Side-chain swaps in a minibinder for an HTH marR-type domain-containing protein

The target is an HTH marR-type domain-containing protein from Bacteroidota.

Target sequence, possibly one domain of the protein: MKNSPRENSIGAQMAIALQLMKRRNHQAIANAGLKITMEQLALLEVLSSHGDMNMTELSHTVWKQNANVTRIVDKLESQQLLERKPLEGDRRAYLLCITEKGEQLYKKLIPIVAEVYDDAVSCITKEEEAITISILKKMIKYLS

Starting binder sequence: SDEEEEDEELEEALEELIEAARELNEAREENDDDDSEEVRRARRKFFKAMLTFLVKFFSRRRGPGSRAGVAAWIRFMYLV

Computed backbone of the complex, before any changes:
Amino acid sequence: MKNSPRENSIGAQMAIALQLMKRRNHQAIANAGLKITMEQLALLEVLSSHGDMNMTELSHTVWKQNANVTRIVDKLESQQLLERKPLEGDRRAYLLCITEKGEQLYKKLIPIVAEVYDDAVSCITKEEEAITISILKKMIKYLS
Amino acid sequence: SDEEEEDEELEEALEELIEAARELNEAREENDDDDSEEVRRARRKFFKAMLTFLVKFFSRRRGPGSRAGVAAWIRFMYLV
Repeated sequence: MKNSPRENSIGAQMAIALQLMKRRNHQAIANAGLKITMEQLALLEVLSSHGDMNMTELSHTVWKQNANVTRIVDKLESQQLLERKPLEGDRRAYLLCITEKGEQLYKKLIPIVAEVYDDAVSCITKEEEAITISILKKMIKYLS
Repeated sequence: SDEEEEDEELEEALEELIEAARELNEAREENDDDDSEEVRRARRKFFKAMLTFLVKFFSRRRGPGSRAGVAAWIRFMYLV
């Protein structure tokens, strides 16, 4: 039975909406013939937006443990979407760098992700949007 | 410009949310009881940071269609 009071809470409904949006992003990416996960996309986004960085910096930026990030980086490198470049003067240090192929893929994904979001919120009116923002601000004020 | 200011505020809100998420994870690892005061305080901070991000994101004049909006949304979805 899915009618428990907790399932109808604001928190539960927010979680459900976000999960459904994640699923729609995955489907839209697959429908475009692109083989990239949301975790790979997040790393590409960071490298495209913030530039080259080492493994520790990347892990910090995406809030994940180095081991998990290393696995994703290895997958991206195998797809030639990023590369490890040695730092001059220290062959044990590298920068993680998005490639031209990676930049082109990220640019293709921007409109796909934007369209999924735009479609998901197309069901609400400007008035409903304003009320929602007002409610969130009320909660923020209380929690401050 | 207004758009540059909105982008900076959105990025700042996202960074604060990431830090709050890290603090919550650390509190849960240090406490056996998810109802401890440390965990409850960290959860409140995370929830406030999440709401702040959403307000900044939904208040943008261009919504998620801009490059900066999409970028923030991708990281937010991966985070949560």

Every structure and outcome here is a computed prediction, and none is measured.

Step 1. The swap F76→A, in helix 3 of the binder, brings a large predicted loss. The phenylalanine ring rests against target L18, whereas alanine keeps no stable contact. Binder M77 and V80 pick up contacts with L18, but these apparently cannot replace the aromatic ring. The starting sequence remains the working design.

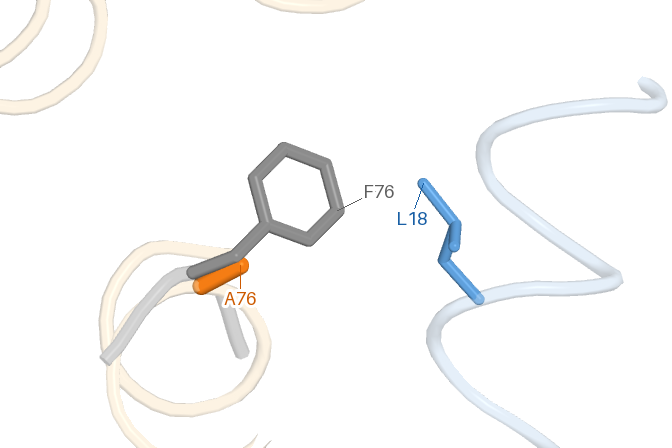
F76→A beside target L18, with the old side chain in gray, the new one in orange and the target in blue. In every panel, a dashed line is a polar contact in that particular model; the description keeps to bonds found in a majority of the models.

Step 2. The combination M50→L/L51→W/T52→V/M77→E ranks worse and is dropped. In binder helix 2, W51 adds target L136 and V52 settles against I140, but binder F47 loses target M139 and L143. In helix 3, E77 hydrogen-bonds to target N25 while giving up methionine's contact with M38. Lost nonpolar packing may outweigh the additions, although no single swap can be blamed.

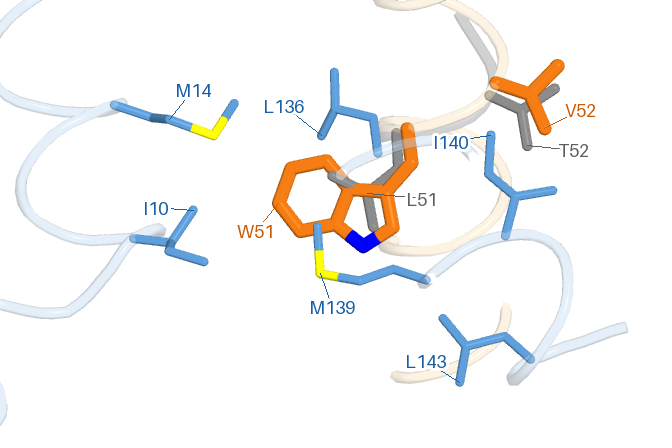
L51→W/T52→V near target M14, L136, M139 and I140.

Step 3. With R75→D, the ranking is essentially unchanged, and the swap is not kept. This helix 3 arginine lies against target E45 and V46 and hydrogen-bonds to H50 and the backbone of T61. Aspartate gives up those contacts and puts a negative charge near E45. That this costs so little suggests the arginine contributes less than its contacts imply.

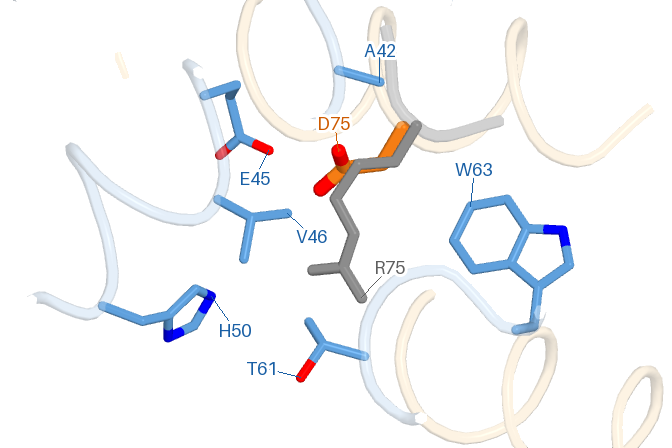
R75→D near target E45, V46, H50 and T61.

Step 4. The helix 2 swap K48→Y is predicted to weaken binding. Tyrosine still meets target L143 and S144 and adds I140, but lysine's hydrogen bond to S144 disappears, and binder R44 no longer rests on L143. A flexible, positive side chain may better suit this spot at the target's C-terminus. Lysine stays.

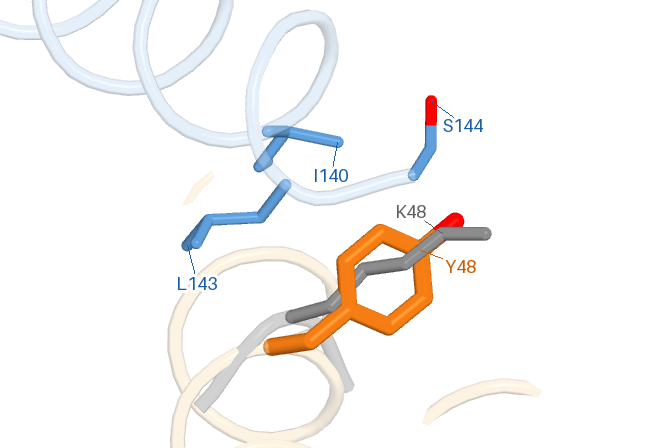
K48→Y beside target I140, L143 and S144.

Step 5. L79→M, at the end of helix 3, makes no appreciable difference to the ranking. Leucine sits against target W63, while methionine only grazes V62, W63 and K64. Binder R75 also loses its hydrogen bond to target H50, another hint that this bond matters little. The working design keeps leucine.

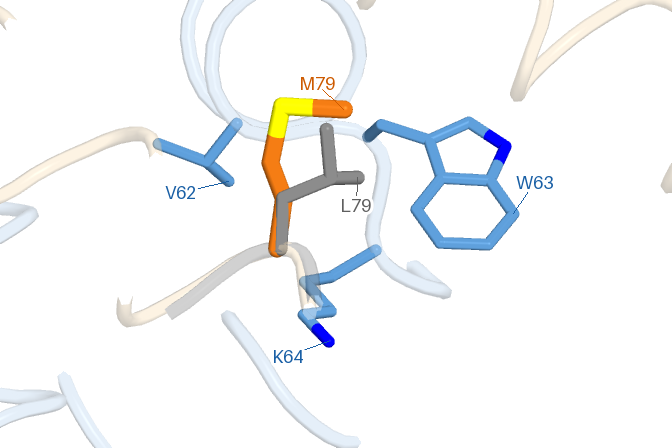
L79→M beside target V62, W63 and K64.

Step 6. R75→Q is predicted to strengthen binding. Where arginine reaches toward target H50 and T61, glutamine lies against A42 and hydrogen-bonds to its backbone and to E45. Since aspartate brings no gain at this position, removing arginine is probably not enough. The likelier benefit is a neutral amide that can donate hydrogen bonds to nearby acceptors. Q75 joins the working design.

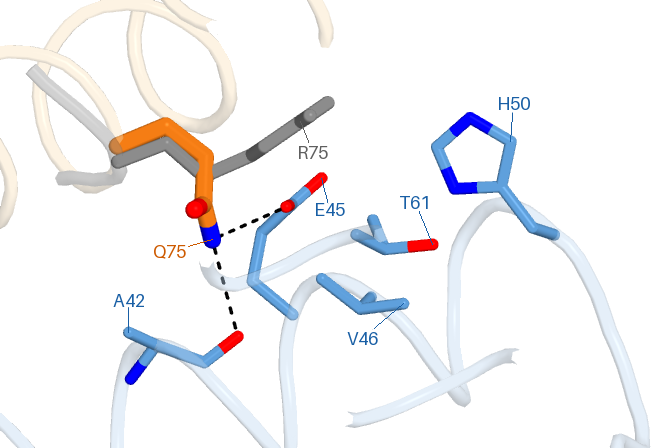
R75→Q near target A42, E45, H50 and T61.

Step 7. A21→V/F57→V/R67→F/I74→V ranks level with the working design and is set aside. Binder V21 lies against target W63, and V57 preserves the contact with Y117. Binder F67 trades a hydrogen bond to target S48 for packing against K107, while the shorter V74 keeps L41 and V113 but loses A42. The swaps may each be mild, or their effects may cancel.

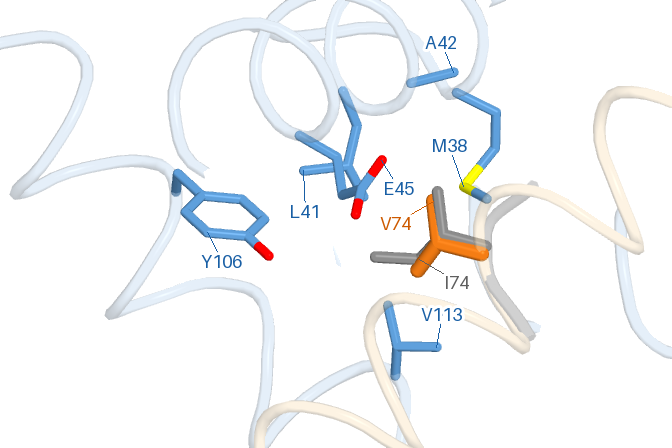
I74→V among target L41, A42 and V113.

Step 8. G65→R, in the loop between binder helices 2 and 3, yields neither a predicted gain nor a loss. Glycine has no lasting contact, and arginine merely brushes target D118, while binder V70 loses target A114. Opposite charges can attract, but so glancing an approach seems to offer little. Glycine is retained.

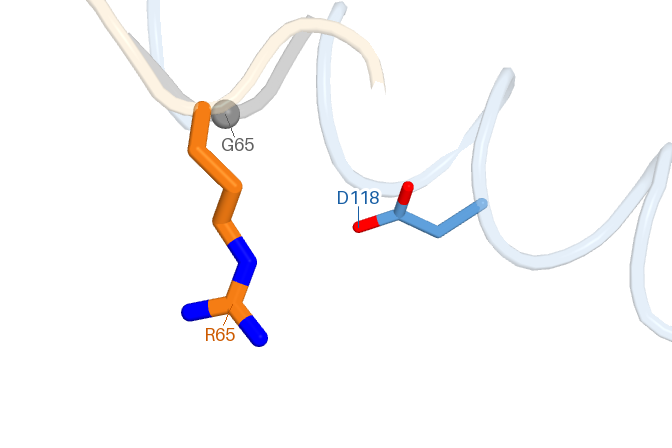
G65→R near target D118.

Step 9. In helix 2, F58→L produces a predicted gain and is carried forward. In the working design, phenylalanine touches target Y117, I133 and L136, whereas leucine keeps only I133. The contacts alone do not explain the improvement. A smaller aliphatic side chain may fit more comfortably here, but that is conjecture.

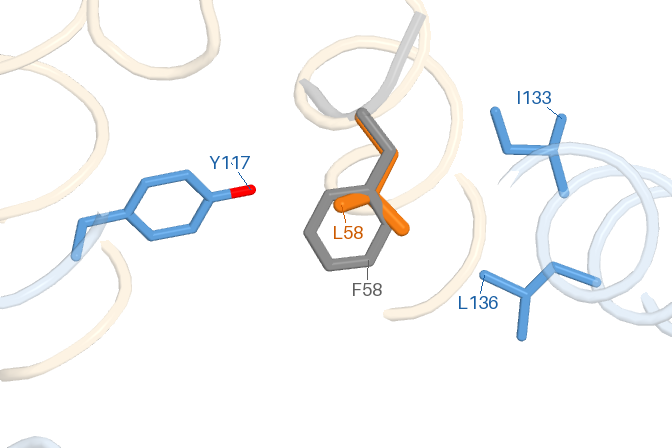
F58→L among target Y117, I133 and L136.

Step 10. The helix 1 swap N25→D leaves the ranking about where it is and is not adopted. Asparagine rests against target W63, and aspartate forms a hydrogen bond with it instead. Meanwhile, binder E29 loses its hydrogen bond to target Q65, so the polar contacts shift without evident benefit.

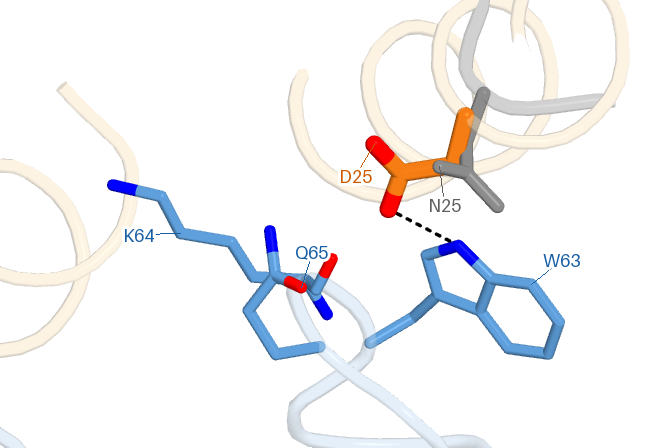
N25→D near target W63, K64 and Q65.

Step 11. K48→I/T52→F/L54→I/A71→W ranks far worse and is discarded. Binder F52 gains packing against target I140, and W71 hydrogen-bonds to E45. However, I48 lacks lysine's bond to target S144, binder V55 loses I140, and helix 1 loses contacts with W63 and Q65. The missing S144 bond echoes step 4, and the new rings may displace their neighbors, but these effects cannot be separated.

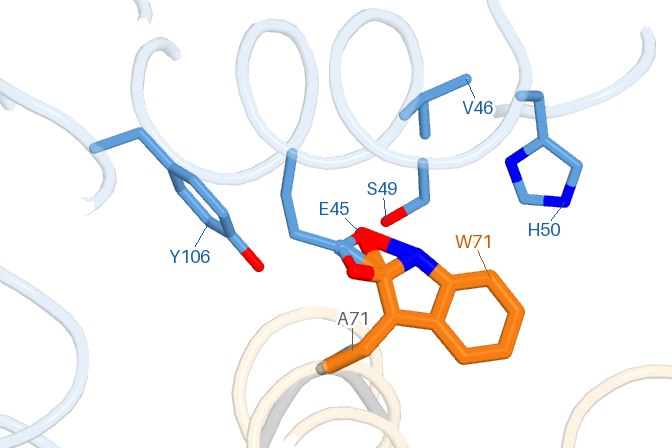
A71→W near target E45, V46, S49, H50 and Y106.

Step 12. A21→K/P64→I/M77→L/Y78→V is predicted to boost binding, and all four swaps enter the working design. Binder K21 only skims target W63, and I64 in the loop keeps proline's partners, A114 and Y117. In helix 3, L77 stays against target K22 and gains M38, losing N25 and a backbone hydrogen bond to K22. Binder V78 keeps target E39 and exchanges A42 and K64 for M38. Compact nonpolar packing around M38 is a plausible reason, though the gain belongs to the set as a whole.

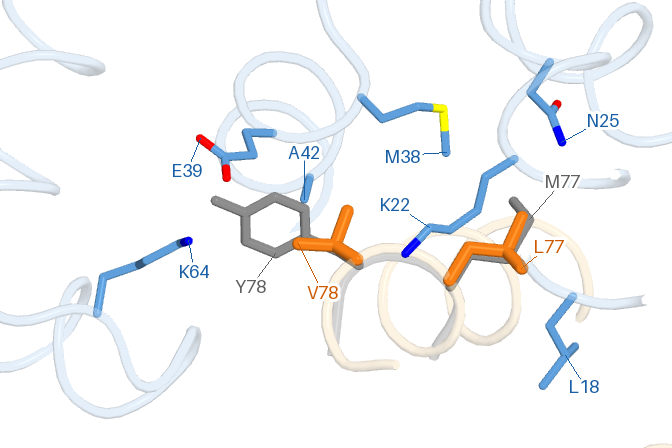
M77→L/Y78→V near target K22, N25, M38, E39, A42 and K64.

Step 13. A large predicted loss follows L51→E/L54→M/I74→L/V78→R, and the set is rejected. The binder can no longer be placed reliably on the target, so its new contacts are unknown. In the working design, L51 nestles among target M14, M139 and I140, and V78 meets M38 and E39. Burying a charge is generally costly, which makes E51 a particular suspect, though an unproven one.

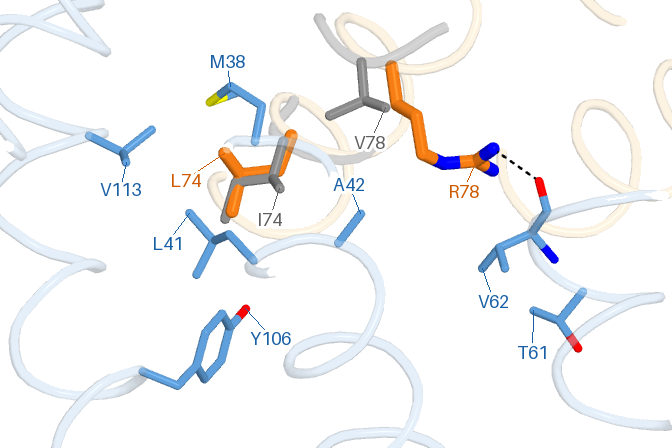
I74→L/V78→R with target M38, L41, A42 and V113.

Step 14. K48→Q/L54→N/L58→F/I74→H is predicted to diminish binding sharply, so the working design stands. Binder H74 brings a polar ring against target L41 and A42, reaching M38 and E45 but losing V113. Binder Q48 hydrogen-bonds to the backbone of target L143 in place of S144, N54 hardly reaches L136, and F58 reverses the favorable swap of step 9. Several of these changes could share responsibility.

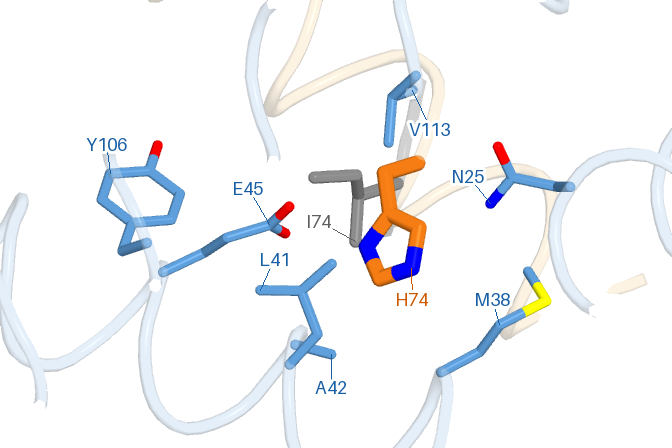
I74→H among target M38, L41, A42, E45 and V113.

Step 15. A71→G, in helix 3, ranks about the same and is not kept. Alanine's methyl group sits against target E45, while glycine makes only faint contact with E45 and Y106. The methyl group therefore appears to add little.

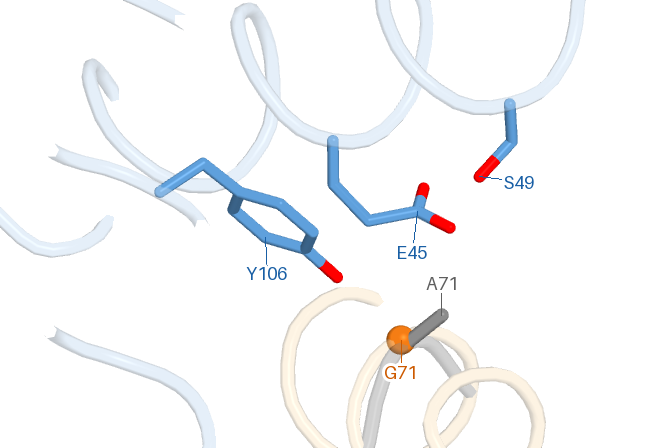
A71→G near target E45, S49 and Y106.

Step 16. N25→D, now made in the updated working design, is again neutral in the ranking. Asparagine here scarcely touches target W63, whereas aspartate both leans on it and hydrogen-bonds to it. As in step 10, a new hydrogen bond need not help, perhaps because it replaces bonds to water. Asparagine remains.

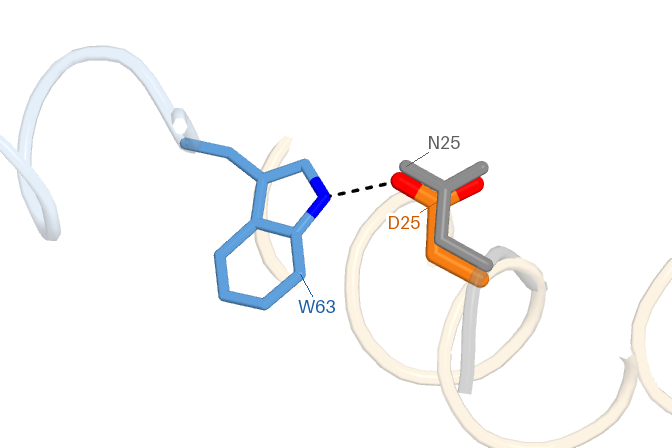
N25→D beside target W63.

Step 17. V80→T, at the binder's C-terminus, has no clear effect on predicted binding and is not adopted. Valine packs against target L18, while the similarly shaped but more polar threonine only brushes L18 and K22. Binder R22 also loses its packing against target H60. The chain end seems to tolerate this modest change.

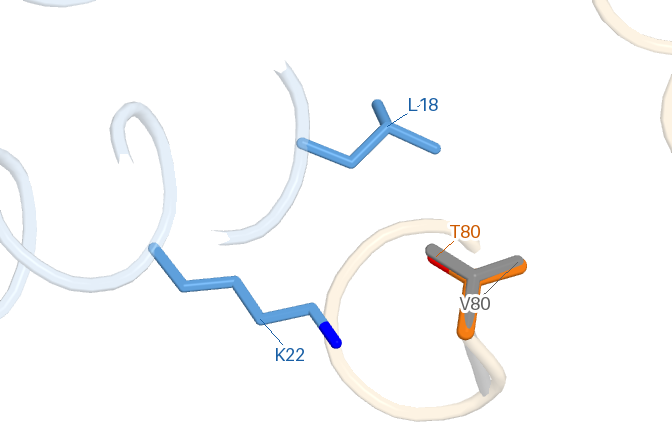
V80→T near target L18 and K22.

The best design is the one reached in step 12. It carries A21→K/F58→L/P64→I/R75→Q/M77→L/Y78→V, ranks far better than the start and has a confidently predicted interface.

Final binder sequence: SDEEEEDEELEEALEELIEAKRELNEAREENDDDDSEEVRRARRKFFKAMLTFLVKFLSRRRGIGSRAGVAAWIQFLVLV

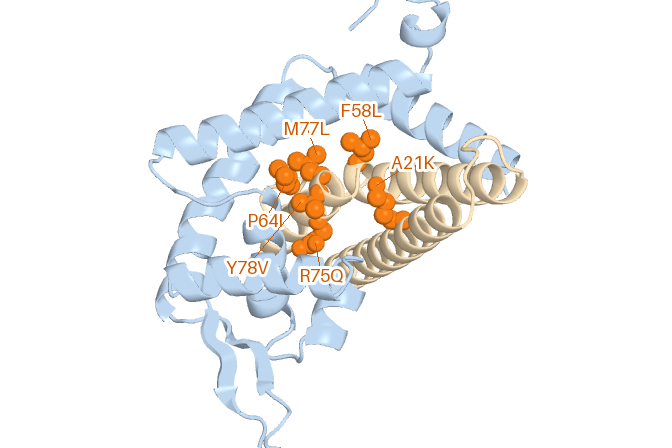
The final complex, with the target in pale blue, the binder in pale orange and side chains that differ from the start as orange spheres.

The predictions favor a largely nonpolar interface carried by binder helices 2 and 3. On helix 2, F47, L51, V55 and L58 cover a surface formed by target M14, I133, L136, M139, I140 and L143, with leucine preferred to phenylalanine at position 58. On helix 3, V70, W73 and I74 meet target residues including M21, L41, V113 and Y117, although none of the three is tested alone. Binder position 76 favors phenylalanine's bulk against target L18. Compact aliphatic residues at binder positions 77 and 78 appear to suit target M38, on the evidence of a combined swap.

Among polar residues, the predictions favor glutamine at binder position 75, bonding to target A42 and E45, and lysine at 48, bonding to S144. The single swaps at binder positions 25, 65, 71, 79 and 80 make little difference. The clearest choices to avoid are alanine at 76 and tyrosine at 48. Charged residues at 51, 77 or 78, histidine at 74, and large rings at 51, 52 or 71 also call for caution, though each appears only within a combination predicted to weaken binding.